Researcher: Here is the starting design, a minibinder of 89 residues: MKEYDITLKLIKEEENEIEYILLADGKELSIVFLTFAEENKARAIFELPKGIKNLQEVEFLKGDKEEVKNAILFEIKKFVQFVLEALDQ

Its target is the UbiC transcription regulator-associated domain-containing protein of Deinococcus marmoris, possibly just one domain of it: MIDFLTPDLRDPLASTSTRISAEAADPSTARILRVAVGSPLLRFVTLGLTAGGEVLYRNVSFQSGDLLDVHISRQVTAP

How does the binder sit?

Modeller: All the structures here, and all verdicts on whether binding rises, falls or holds, come from computation rather than measurement. The binder's fifth strand runs along a target strand, with binder K53, L55, E57, E59 and L61 making backbone hydrogen bonds to target S64, F62, V60, R58 and L56. Binder I45 and L55 meet a target helix around I32. The binder's own helix lies across the target's sheet and the loop from P7 to L13.

Researcher: Start in that binder helix. What does F74→L do to affinity for the target?

Modeller: Nothing meaningful; predicted affinity holds steady. The phenylalanine rests against target P7 and L13, whereas leucine only grazes L13 and Y57. A smaller hydrophobic side chain seems adequate here, but brings no advantage, so F74 stays.

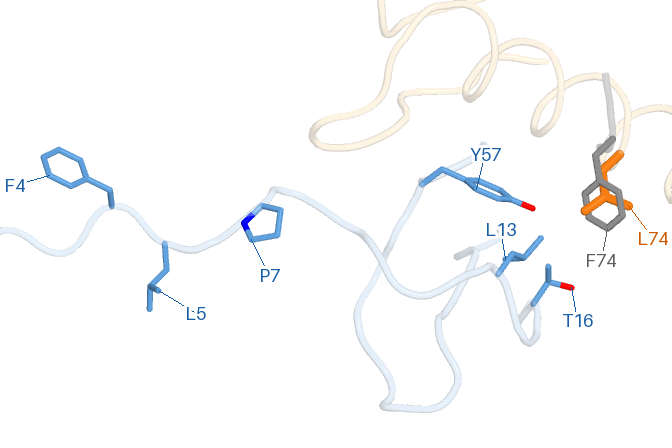
F74→L near target P7, L13 and Y57, with the old side chain in gray, the new one in orange and target residues in blue. The close-ups each come from a single predicted structure, whose polar contacts are dashed; the text follows the consensus of the predictions, so the two can differ.

Researcher: How does F60→L, in the fifth strand, affect the thermodynamic favourability of binding?

Modeller: It is predicted to go up. The phenylalanine presses against target L9, L56 and Y57, and leucine touches them only lightly. Meanwhile, binder L61 gains contact with target L56, and binder I52 with target Q63. The smaller residue may let the strand settle more comfortably. This mutant becomes the parent sequence.

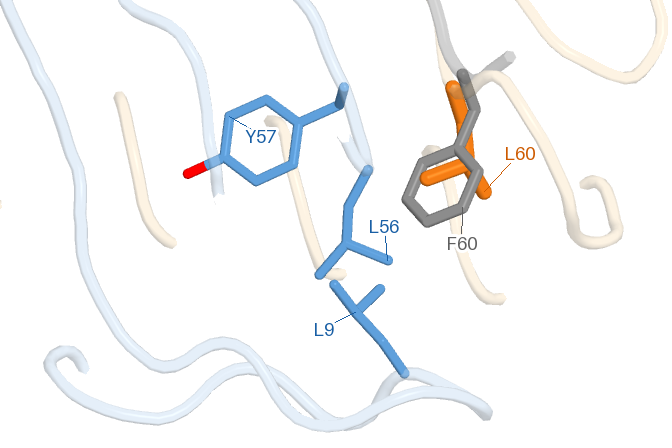
F60→L beside target L9, L56 and Y57.

Researcher: Is the helix mutant F79→L expected to keep, gain or lose binding?

Modeller: It is likely to gain binding. In the parent sequence, F79 lies against target F44 and Q63. Leucine keeps only Q63, and binder Q56 loses its hydrogen bond to target S61. Those losses don't explain a gain, though leucine generally suits a helix well and may fit more easily. The parent sequence now carries both L60 and L79.

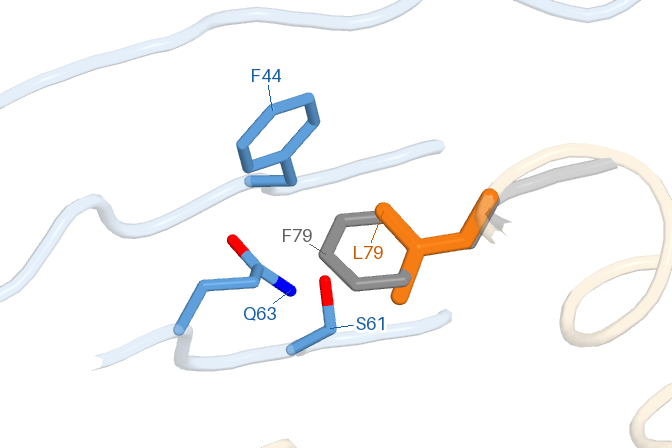
F79→L with target F44, S61 and Q63.

Researcher: What does T7→E, in the binder's first strand, do to affinity?

Modeller: Predicted affinity stays about the same. Neither threonine nor glutamate has lasting contact with the target, so the added negative charge has no evident partner. T7 is retained.

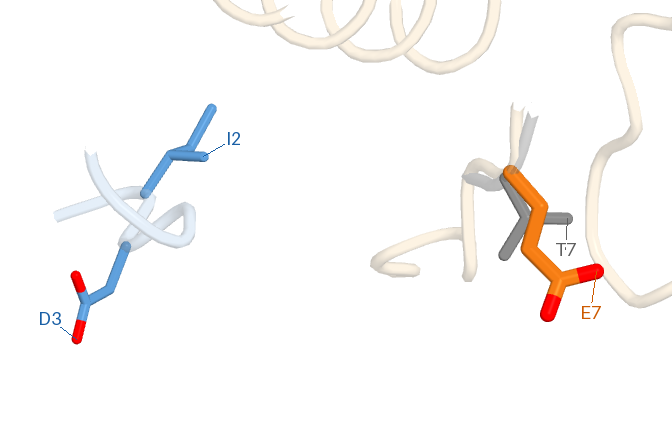
T7→E with target I2 and D3.

Researcher: Next door, how does L8→F affect the favourability of binding?

Modeller: It goes down in the prediction, although neither side chain engages the target. Binder Q56 regains its bond to target S61, but binder E67 loses its packing and backbone hydrogen bond with target R10, and binder N70 loses its bond to the backbone of target D8. Perhaps the bulkier ring disturbs the binder's fold and shifts its helix. L8 stays.

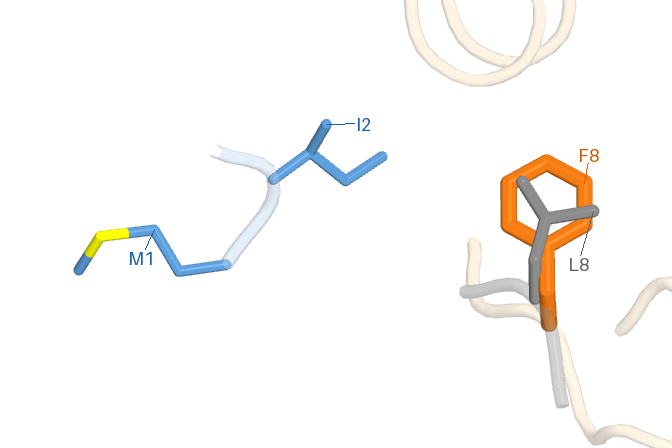
L8→F with target M1 and I2.

Researcher: Should R43→F, in the fourth strand, keep, gain or lose binding?

Modeller: It is likely to keep it. Arginine just brushes target I32, and phenylalanine finds no regular contact, though binder Q56 again bonds to target S61. A hydrophobic ring apparently adds little unless it reaches a surface to cover. The parent sequence is unchanged.

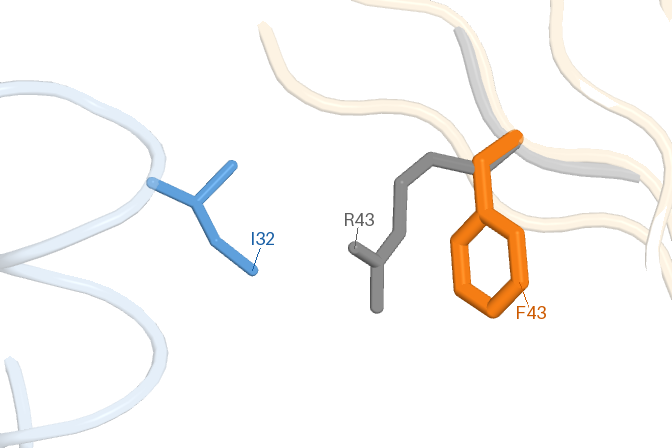
R43→F near target I32.

Researcher: What about affinity with E17→K, in the second strand?

Modeller: No meaningful change is predicted. This position lies away from the target with either charge. Binder L79 picks up contact with target F44, and binder Q81 with target I2, without evident benefit. The mutation is not kept.

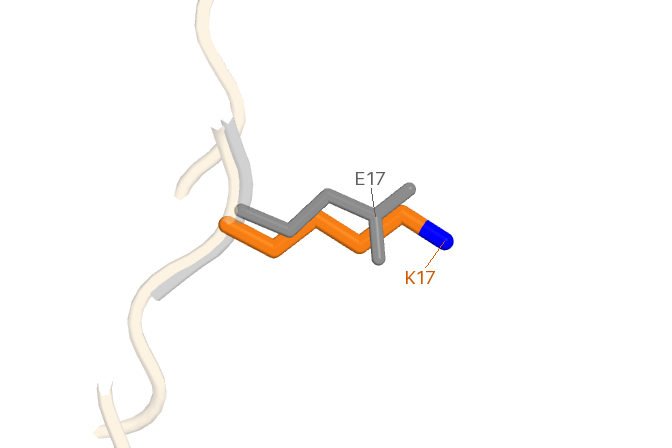
E17→K, with no target residue close enough to be drawn.

Researcher: Back in the helix, how is the favourability of binding affected by K78→S?

Modeller: It is essentially unaffected in the model. Lysine hydrogen-bonds to target T16, which the short serine doesn't reach. Binder L55 also loses side-chain contact with target F62, and the backbone of binder E57 loses its bond to target N59, which binder Q56 now leans against. The lysine's bond seems dispensable, perhaps because water competes for it, but K78 remains.

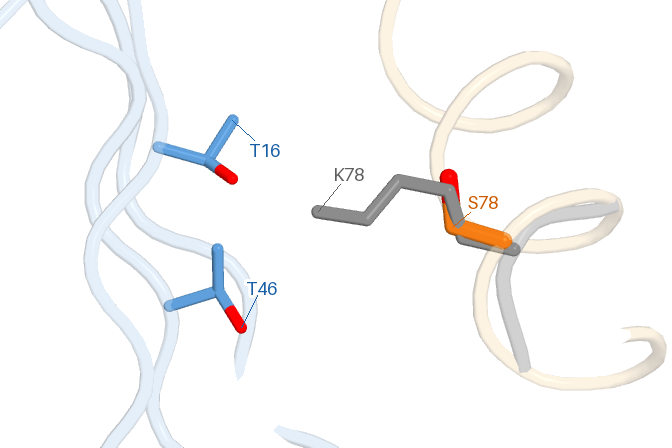
K78→S with target T16 and T46.

Researcher: Is L87→F, near the end of the helix, expected to keep, gain or lose binding?

Modeller: It should keep it, by the prediction. Leucine skims target L67, and phenylalanine skims target L68 instead. Trading one marginal hydrophobic contact for another probably buries little extra surface, and the parent sequence keeps L87.

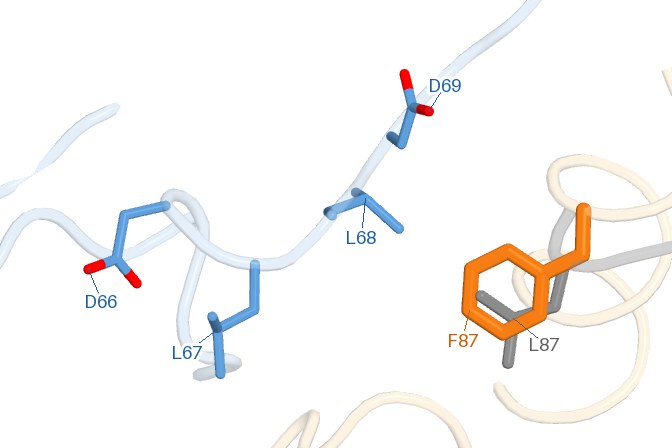
L87→F beside target D66, L67, L68 and D69.

Researcher: What does G63→F, in the loop between the fifth strand and the helix, do to affinity?

Modeller: It lowers predicted affinity sharply. Glycine hardly meets target R10, while phenylalanine lies against both L5 and R10, and binder Q56, L60 and N70 gain contacts too. However, binder E67 loses target L9, and backbone bonds from binder K53 to target S64 and from binder E57 to target N59 disappear. Glycine can adopt backbone angles that other residues resist, so the loop may need it to position strand and helix together. G63 stays.

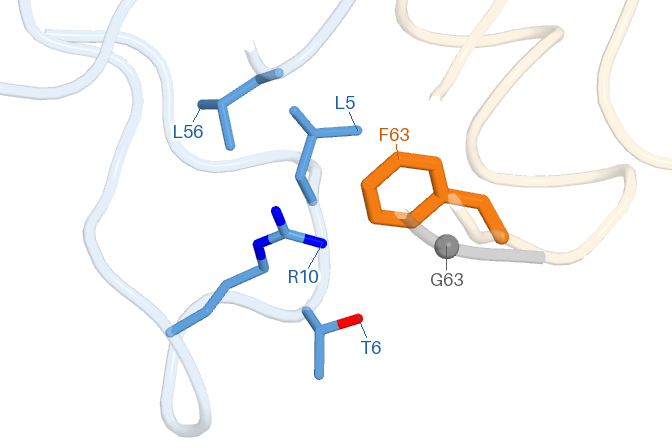
G63→F among target L5, T6, R10 and L56.

Researcher: Returning to binder position 7, how does T7→I affect the favourability of binding?

Modeller: The computed favourability is about the same. Isoleucine, like threonine and glutamate, forms no persistent contact with the target. Polar, charged and hydrophobic residues all seem tolerated here, and the parent sequence is unchanged.

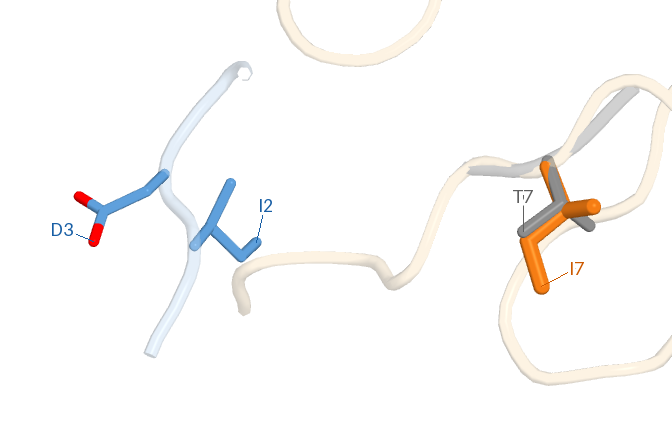
T7→I with target I2 and D3.

Researcher: Would the helix mutant K77→R keep, gain or lose binding?

Modeller: It is likely to keep it. In the parent sequence, lysine makes only glancing contact with target D3 and F4. Arginine hydrogen-bonds to the backbone of target L5, but that may merely replace a bond to water. The mutation is not carried forward.

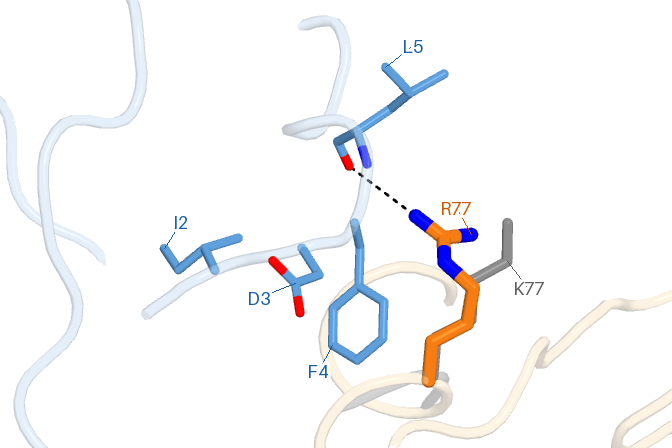
K77→R beside target I2, D3, F4 and L5.

Researcher: What does E59→L, in the fifth strand, do to affinity?

Modeller: Predicted affinity holds steady. Glutamate and leucine both pair with target R58 backbone to backbone, which suggests that the main chain matters more here than the charge. Nearby, binder Q56 gains contact with target N59 as binder E57 loses its bond to it. E59 is retained.

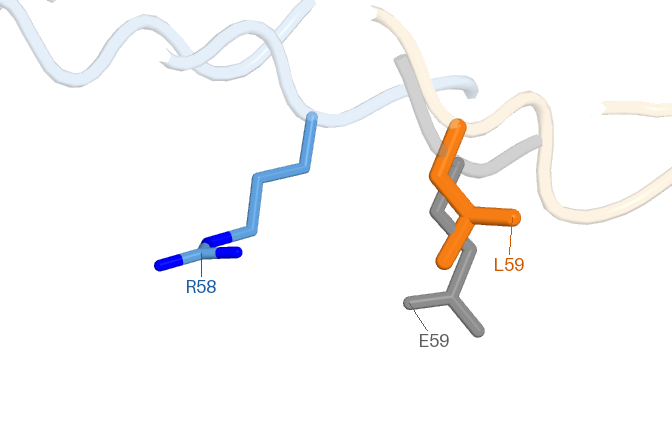
E59→L opposite target R58.

Researcher: In the same strand, how does L55→Y affect the favourability of binding?

Modeller: It is predicted to be about the same. Leucine nestles among target I32, L33 and F62. Tyrosine keeps I32, L33 and the backbone pairing with F62, but gives up packing against F62, and binder K53 loses a backbone bond to target S64. This hydrophobic patch seems to accept a ring without rewarding it, so L55 stays.

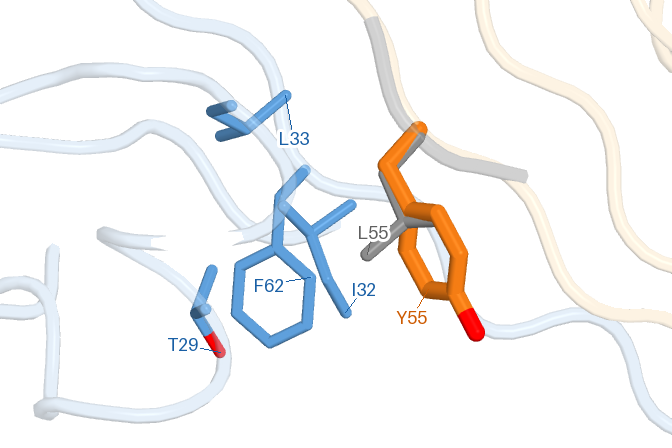
L55→Y among target T29, I32, L33 and F62.

Researcher: Is L60→P expected to keep, gain or lose binding?

Modeller: It is likely to lose binding. Leucine lightly touches target L9, L56 and Y57, and proline only the latter two. Binder Q56 gains contact with target N59, but binder E67 loses L9, and the backbone bonds from binder K53 to target S64 and binder E57 to target N59 go. Proline lacks an amide hydrogen and fits strands poorly, so it may distort this one. Shrinking the side chain evidently has limits, and L60 remains.

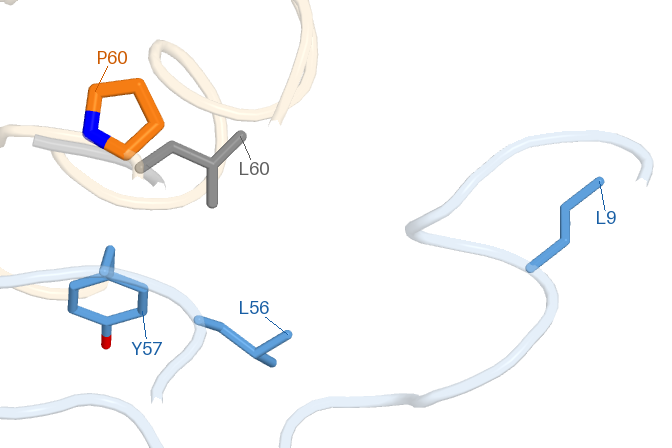
L60→P beside target L9, L56 and Y57.

Researcher: What does E67→R, early in the helix, do to affinity?

Modeller: It lowers the predicted affinity. Glutamate sits against target L9 and R10, forming a salt bridge with R10 and a hydrogen bond to its backbone. Arginine trades all that for a salt bridge with target D8. Despite new contacts from binder Q56, L60 and N70, the bond from N70 to target D8 is lost, and binder F74 comes off target T6 and P7. The reversed charge probably unsettles the helix against this loop, so E67 stays.

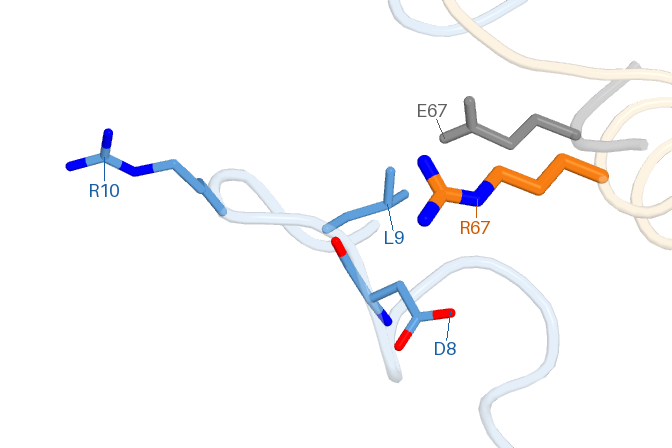
E67→R with target D8, L9 and R10.

Researcher: Which design comes out best overall?

Modeller: The one carrying F60→L and F79→L. It is predicted to bind better than the starting design, and its interface is modelled with confidence. Its sequence is: MKEYDITLKLIKEEENEIEYILLADGKELSIVFLTFAEENKARAIFELPKGIKNLQEVELLKGDKEEVKNAILFEIKKLVQFVLEALDQ

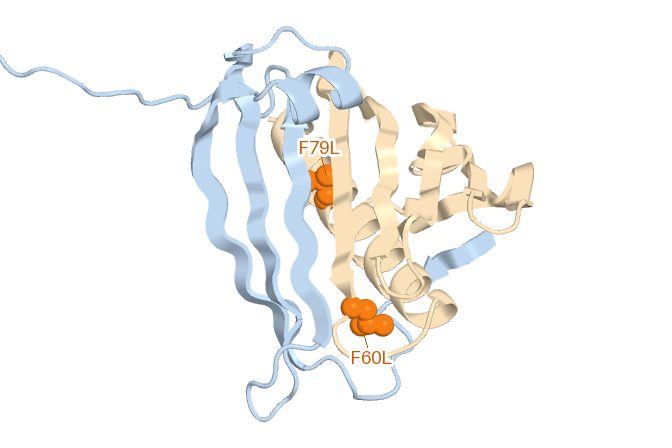
The whole final complex, with the target in pale blue, the binder in pale orange and the side chains from F60→L and F79→L as orange spheres.

Researcher: So what does this target want from a binder?

Modeller: The predictions favour a regular strand, binder positions 53 to 61, paired through its backbone with the target's stretch from L56 to S64. Along it, position 55 suits a hydrophobic residue against target I32 and L33, position 59 takes glutamate or leucine, and position 60 prefers leucine to phenylalanine or proline. Glycine at 63 is strongly favoured over phenylalanine.

On the binder's helix, they favour glutamate at 67 facing target R10, phenylalanine or leucine at 74 near target L13, and leucine at 79 against target Q63. Binder E75 on target Y57 and binder F82 on target F44 also carry the modelled interface, though no mutant tests them. Changes at binder positions 7, 17, 43, 77, 78 and 87 make little predicted difference. The predictions argue against proline in the pairing strand, a bulky ring at 8 or 63, and a positive charge at 67, even when the mutation brings new contacts of its own.